Student: A tryptophan lies in one of the strands at this site on the SecDF P1 head subdomain-containing protein from Stenotrophomonas. We have that target and a nanobody, each numbered sequentially along its chain.

Target: MDVRLSAVDVAGKDAGVPWQDEWLTLRQPPIANSADIADVRAVPDGNGLTVLQIRYRPEAHRRIHDGTAALVGQRIAISVDGRVVTVATVQGPFSESMGLSGLPGKDEARELARHITGK

Starting nanobody: QVQLVESGGGLVQAGGSLRLSCAASGNVSFFNRMGWYRQTPGSQRELVATIFLTPFKDAGNTNYVDSVKGRFTISGDNAKNTVYLQMSSLKPEDTAVYYCNLENIYLGTGRTDNYWGQGTQVTVSS

In silico complex, binder last:
């Protein structure tokens, strides 16, 4: 699995990767990629739903912090094998982990975690 | 835009079997849910079965209405963006128009987009 954290730009219609009613370009280089991922877990949120938590290796924390700090107020995306999974606005810098919320359930989240980690 | 094409409906005697197919094309999201709903005249559209899909998952979590459990099986073919409803031990009460649904799921947004097929008639004679 090629899992990337990237800043995004709006692209022209039929150029780039679709997301909702938009087409997006994923900026190169990514802020983080699969080699930076230490672990992926399915965790409950406070509302009874499941969050997929991506935790990054300590060696990547400074790069991720600095990259996300530069993008406060702008959008980032998680992509898997070039397909956009989620887009969010950066509310503040982060370094250690991020969550993907709104997953259908614990079993689906664990299966996706297995695919992301290659286990 | 997503388009759904259903097939496999028809007339069958009670106790018989049918297999419905629904093929999706267009901008299907990474996470999506597909399923079958049915409707008789004068009633609301009823959920029959759903399956959660991703591009790399062969089968996802399924959900069924109680009245079809043990008789109907939903399955997916991710390579074809297609879901199937295998209906067995059919009863006259299963007579309805069956609609395919696809729900594009945009994680972290609370937004989904829903798409519907045109429906296929299933008629079960006694």
């Amino acid at each position: 699995m090629d899992v990337r954290l990237s800043a995004v730009d709006v692209a022209g219609k039929d150029a780039g990767v679709p997301w909702q009613d938009e087409w997006l370009t994923l900026r190169q280089p990514p802020i983080a990629n699969s080699a930076d991922i230490a672990d992926v877990r399915a965790v409950p949120d406070g509302n009874g739903l499941t969050v997929l938590q991506i935790r990054y290796r300590p060696e990547a924390h400074r790069r991720i912090h600095d990259g996300t700090a530069a993008l406060v107020g702008q959008r980032i995306a998680i992509s898997v094998d070039g397909r956009v999974v989620t887009v969010a606005t950066v509310q503040g810098p982060f370094s250690e982990s991020m969550g993907l919320s709104g997953l259908p359930g614990k079993d689906e989240a664990r299966e996706l975690a297995r695919h992301i980690t290659g286990k | 835009q997503v388009q759904l094409v259903e097939s496999g409906g028809g007339l069958v005697q009670a106790g018989g079997s049918l297999r419905l197919s629904c093929a999706a094309s267009g901008n299907v999201s990474f996470f999506n849910r597909m399923g079958w709903y049915r409707q008789t005249p004068g009633s609301q559209r009823e959920l029959v079965a759903t399956i959660f899909l991703t591009p790399f998952k062969d089968a996802g979590n399924t959900n069924y209405v109680d009245s079809v459990k043990g008789r109907f099986t939903i399955s997916g073919d991710n390579a074809k963006n297609t879901v199937y409803l295998q209906m067995s031990s059919l009863k006259p009460e299963d007579t309805a128009v069956y609609y395919c649904n696809l729900e594009n799921i945009y994680l972290g947004t609370g937004r989904t987009d829903n798409y519907w097929g045109q429906g296929t008639q299933v008629t079960v004679s006694s």

Tutor: That is the target's Trp19, and the site also takes in neighbouring loops and a helical face bearing Glu108 and Glu111. Every structure and binding outcome we discuss is a computational prediction, not a measurement.

Student: The first candidate carries N27A in CDR1, where the binder's Asn27 rests against the target's Pro18. What happens?

Tutor: The substitution is predicted to be neutral, so the starting design stays. Alanine still touches Pro18, which suggests that the amide contributes little.

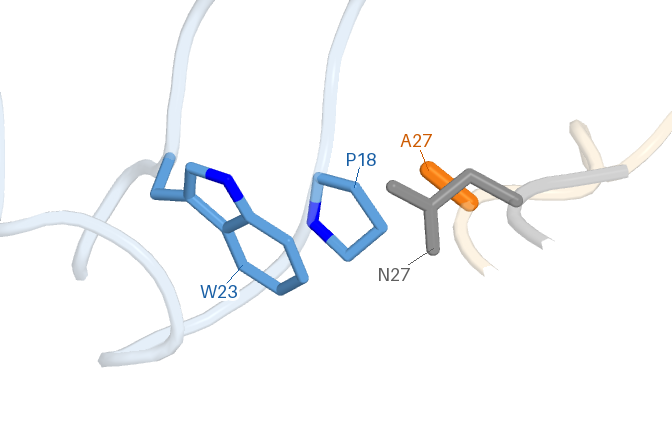
N27A beside the target's Pro18 and Trp23, with the old side chain gray, the new one orange and target residues blue. Dashes in these pictures mark polar contacts in a single prediction; the text follows the consensus of the predictions, so the two can differ.

Student: What about S29E with Y106P? The binder's Ser29 grazes the target's Arg83, while Tyr106 in CDR3 lies against Trp19 and Gln20.

Tutor: Predicted affinity falls sharply, and the complex is too uncertain to read contacts from. Proline removes an aromatic surface and constrains the loop, but the glutamate could also be responsible.

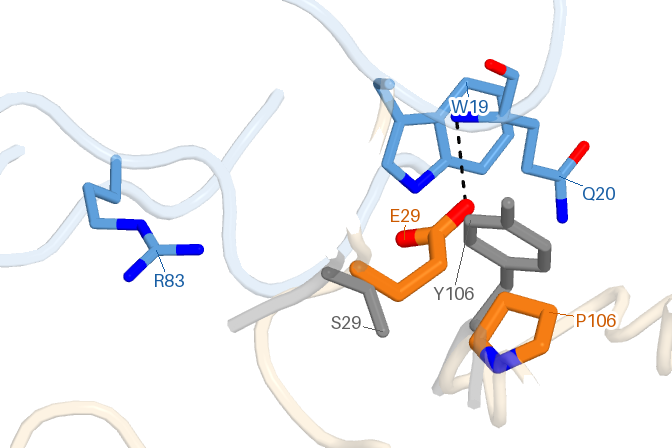
Y106P and S29E with the target's Trp19, Gln20 and Arg83.

Student: And F52R with L107I? Phe52 in CDR2 contacts the target's Pro104 and Glu108. Leu107 in CDR3 touches Val85, Gly102 and Leu103, and its backbone hydrogen-bonds to Thr86.

Tutor: Predicted affinity rises, and this becomes the best design so far. Arg52 forms a salt bridge with Glu108, giving that acid a complementary charge, while Ile107 keeps the leucine's contacts. The bridge is a plausible explanation, though this pairing cannot apportion the credit.

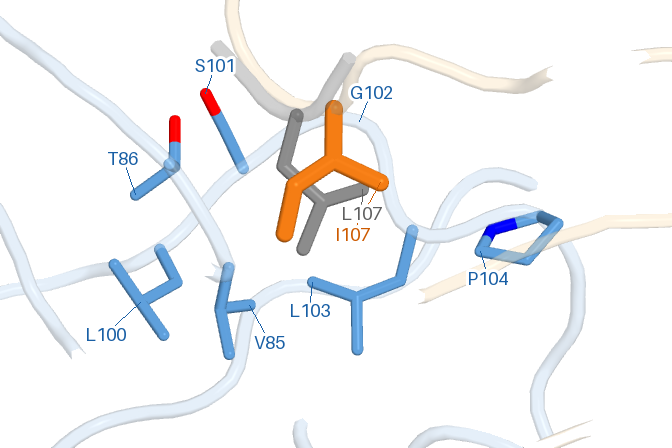
L107I among the target's Val85, Thr86 and the stretch from Leu100 to Pro104.

Student: On that design, what does I105Y do? Ile105 in CDR3 leans on the target's Pro104.

Tutor: Predicted affinity holds steady, and isoleucine stays. Tyrosine adds contact with Gly102 and Leu103 and a hydrogen bond to the Gly102 backbone. The binder's Phe31 gains Leu103, but Ile107 loses Val85, so gains and losses may cancel.

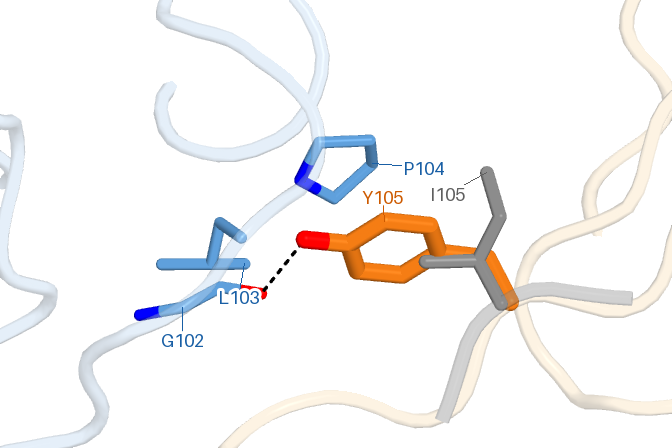
I105Y next to the target's Gly102, Leu103 and Pro104.

Student: Suppose we combine R52E and R111P. The binder's Arg52 pairs with the target's Glu108, and Arg111 in CDR3 pairs with Asp21 while touching Gln20.

Tutor: That is predicted to be strongly deleterious, with no reliable binding arrangement. Both salt-bridging arginines are gone, Glu52 would face another acid, and proline may distort CDR3. Any of these could contribute.

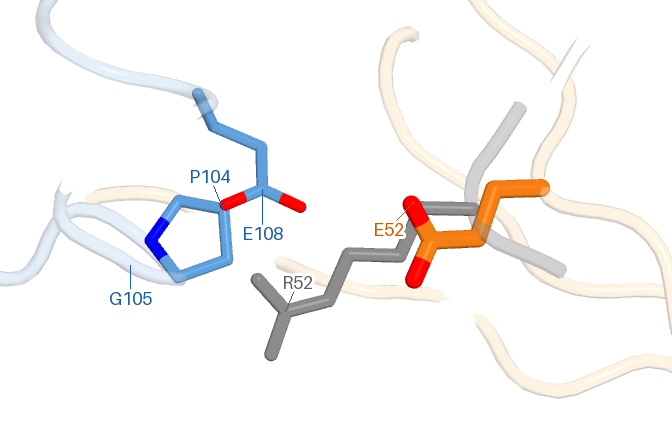
R52E with the target's Pro104, Gly105 and Glu108.

Student: How does F31V fare? In the best design so far, this CDR1 phenylalanine contacts the target's Leu112.

Tutor: Predicted affinity falls. Valine only brushes Pro104; although hydrophobic, it is probably too short to fill the space the ring occupies.

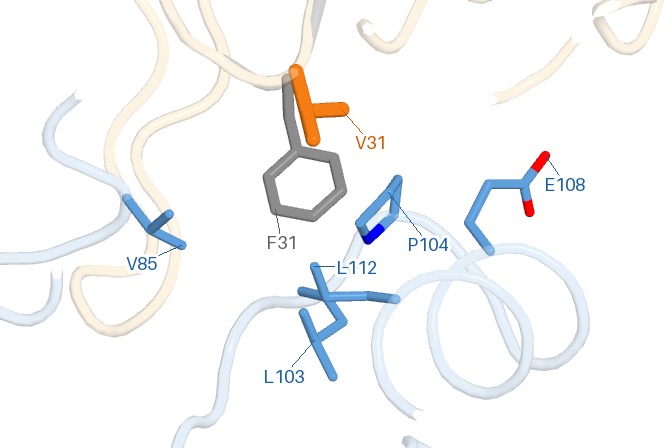
F31V amid the target's Val85, Leu103, Pro104, Glu108 and Leu112.

Student: Back at Asn27, against the target's Pro18, what about N27Y?

Tutor: There is a large fall in predicted affinity. Tyrosine touches Pro18, Trp19 and Gln20 and hydrogen-bonds to the Val84 backbone, and the binder's Asn78 and Asn81 reach Arg83. However, Arg52 trades Glu108 for Glu111, and Tyr106 loses Trp19. Accommodating the ring seems to shift the binder away from established contacts.

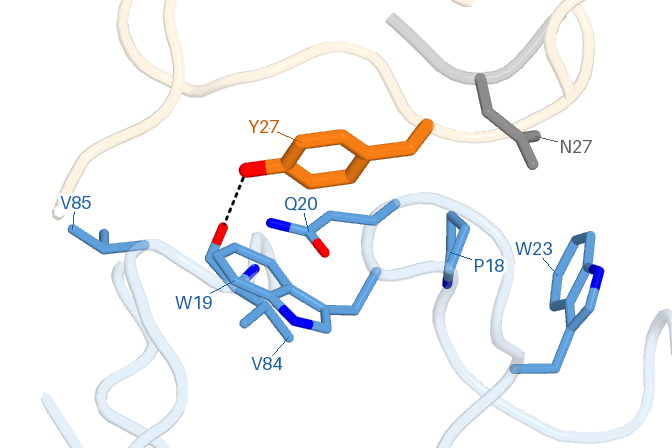
N27Y with the target's Pro18, Trp19, Gln20, Trp23, Val84 and Val85.

Student: Phe30 in CDR1 sits against the target's Val80, Arg83 and Val85. What follows from F30N?

Tutor: The substitution is predicted to be severely deleterious, and the binder's placement becomes uncertain. The valines and the aliphatic part of the arginine offer a greasy surface that a small polar amide presumably covers poorly.

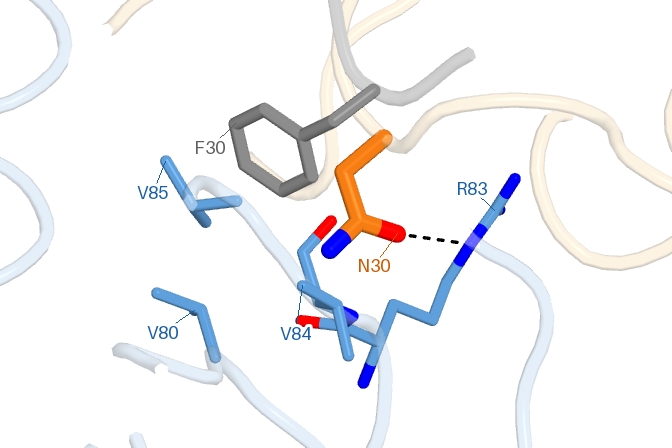
F30N near the target's Val80, Arg83, Val84 and Val85.

Student: And N27R, again replacing the asparagine that touches Pro18?

Tutor: Predicted affinity is essentially unchanged, so Asn27 stays. Arginine touches the target's Pro18, Asp21, Glu22 and Trp23 and hydrogen-bonds to the backbone from Gln20 to Glu22. Its flexibility may let it fit where tyrosine is disruptive, but the extra contacts bring no evident benefit.

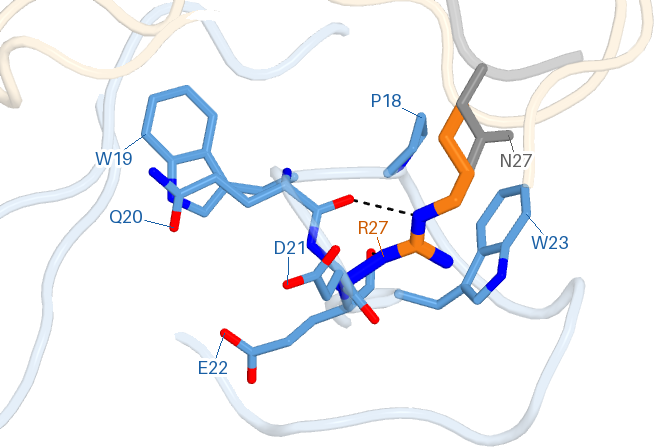
N27R alongside the target's stretch from Pro18 to Trp23.

Student: Thr54 in CDR2 has no consistent contact with the target. What does T54L do?

Tutor: It is predicted to be beneficial and joins the best design so far. Leucine lies against the target's Glu108 and Glu111, probably covering the nonpolar stems of their side chains. The binder's Lys57 also gains a salt bridge with Glu111 and Phe31 gains Leu103, although Thr109 loses Trp19.

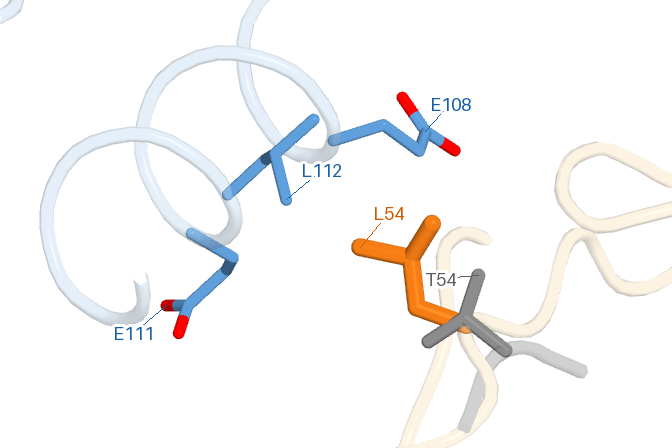
T54L by the target's Glu108, Glu111 and Leu112.

Student: Take F56L with Y106W. Phe56 in CDR2 covers the target's Glu111, Leu112 and His115, and Tyr106 meets Trp19 and Gln20.

Tutor: Predicted affinity falls. Trp106 keeps the tyrosine's partners, whereas Leu56 retains only His115. Elsewhere, Asn27 gains hydrogen bonds, but Val28 and Pro55 lose the target's Arg83, and Phe31 loses Val85. Reduced coverage of the helix is a likely cause, though the tryptophan may share the blame.

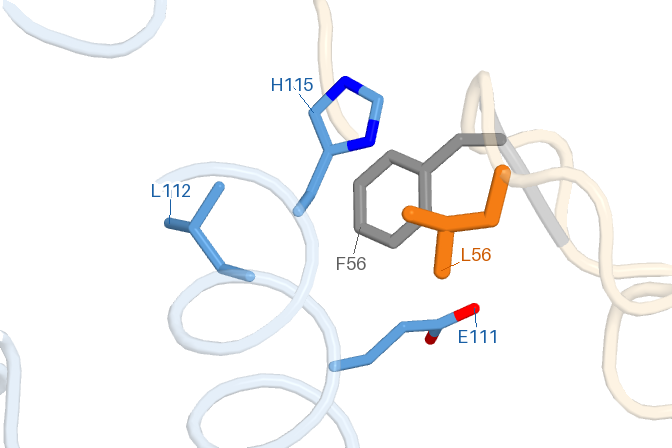
F56L with the target's Glu111, Leu112 and His115.

Student: What about N32R? Asn32 in CDR1 makes no lasting contact with the target.

Tutor: Predicted affinity rises, making this the best design so far. Arg32 makes no lasting contact either. The binder's Ile105 gains Pro104, while the backbones of Val28 and Ser29 lose hydrogen bonds to Arg83. These contacts do not really explain the gain, which may be indirect.

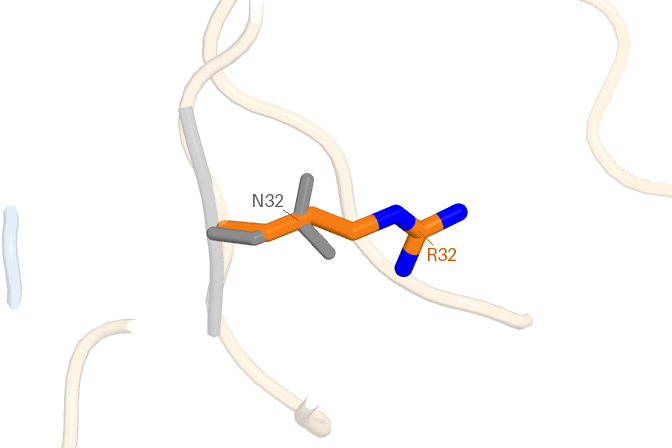
N32R, with no target residue close enough to be drawn.

Student: With that carried forward, how does F56G fare? Phe56 still spans the target's Glu111, Leu112 and His115.

Tutor: Here predicted affinity falls steeply. Glycine scarcely reaches His115, and the binder's Phe30 loses Arg83, Phe31 loses Val85 and Leu54 loses Glu108. The CDR1 backbone bonds to Arg83 return, but Arg32 approaches that like charge. The ring probably both covers the helix and helps seat the nearby loops.

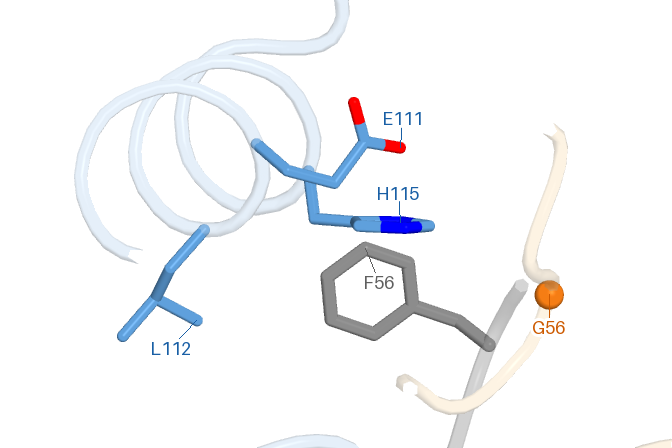
F56G opposite the target's Glu111, Leu112 and His115.

Student: Now consider K57L with R111E. The binder's Lys57 forms a salt bridge with the target's Glu111, and its Arg111 forms one with Asp21 while touching Gln20.

Tutor: The pair is predicted to be strongly deleterious. Leu57 still touches the target's Glu111, and the binder's new glutamate hydrogen-bonds to Gln20, but both bridges vanish and Ile105 loses Pro104. Lost charge complementarity is the likely cause, though we cannot say which substitution costs more.

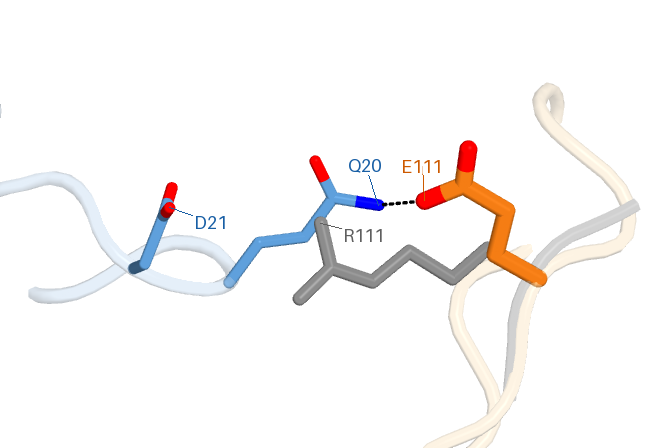
R111E beside the target's Gln20 and Asp21.

Student: What if I107L restores the original leucine? Ile107 now contacts the target's Thr86, Gly102 and Leu103, with a backbone hydrogen bond to Thr86.

Tutor: Predicted affinity falls, so isoleucine stays. Leucine keeps those interactions and adds Leu100 and Ser101, while the binder's Phe31 gains Leu112 and Arg32 nears the target's Arg83. That repulsion may matter, or isoleucine's branching near the backbone may suit the loop better. This suggests that L107I contributes to the earlier paired gain.

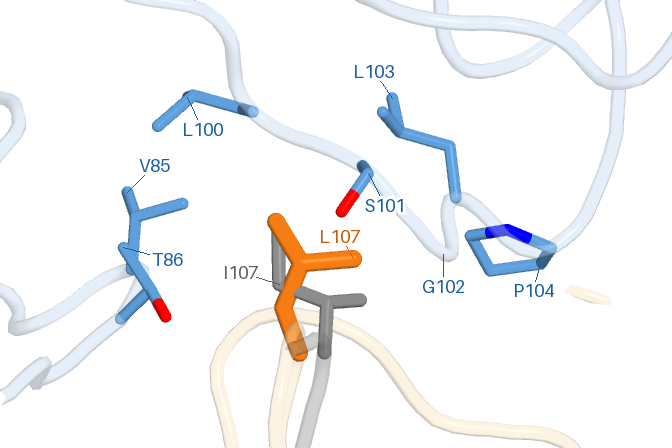
I107L with the target's Val85, Thr86 and the stretch from Leu100 to Pro104.

Student: And I107N, replacing the same isoleucine against Thr86, Gly102 and Leu103?

Tutor: A large fall in affinity is predicted. Asparagine keeps the backbone bond to Thr86, touches Gly102 and Leu103, and adds a hydrogen bond to the Ser101 backbone. That probably fails to repay the cost of moving an amide out of water into a largely nonpolar spot.

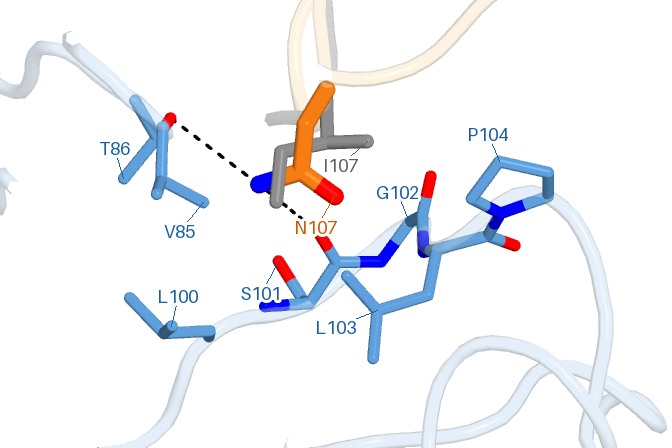
I107N among the target's Val85, Thr86 and the stretch from Leu100 to Pro104.

Student: Which design is best overall?

Tutor: The one carrying N32R, F52R, T54L and L107I. Its predicted affinity is far above that of the start, and its interface is modelled with confidence.

Final nanobody: QVQLVESGGGLVQAGGSLRLSCAASGNVSFFRRMGWYRQTPGSQRELVATIRLLPFKDAGNTNYVDSVKGRFTISGDNAKNTVYLQMSSLKPEDTAVYYCNLENIYIGTGRTDNYWGQGTQVTVSS

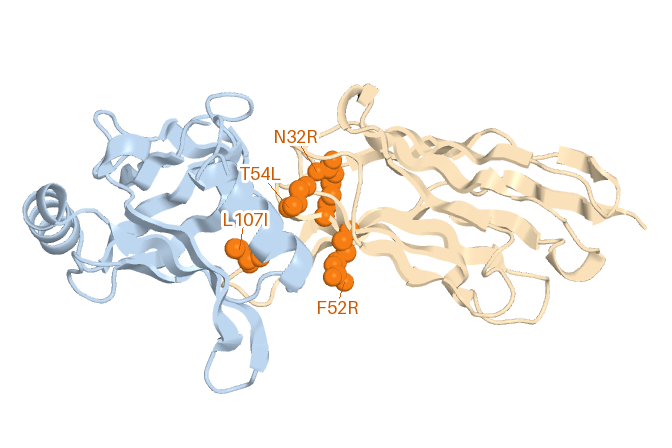
The final complex, with the target pale blue, the binder pale orange and the side chains that differ from the start as orange spheres.

Student: So what does this target want from a binder?

Tutor: The predictions favor large hydrophobic side chains flanked by positive charges. The binder's Phe30 and Phe31 cover the patch around the target's Val85, Phe56 covers Leu112 and His115, and Leu54 rests on Glu108. Position 107 suits isoleucine over leucine or asparagine, with its backbone bonded to Thr86, while Tyr106 lies against Trp19.

The binder's Arg52, Lys57 and Arg111 pair with the target's Glu108, Glu111 and Asp21 respectively, although the evidence for them comes from paired substitutions. Arg32 is favored for unclear reasons. Position 27 tolerates alanine or arginine, and position 105 tolerates tyrosine.

The predictions argue against shrinking the phenylalanines at 30, 31 and 56, putting polar groups at 30 or 107, and placing tyrosine at 27. Less certainly, they discourage removing or reversing the salt-bridging charges and putting proline at 106 or 111. Extra contacts alone are no guarantee of higher predicted affinity.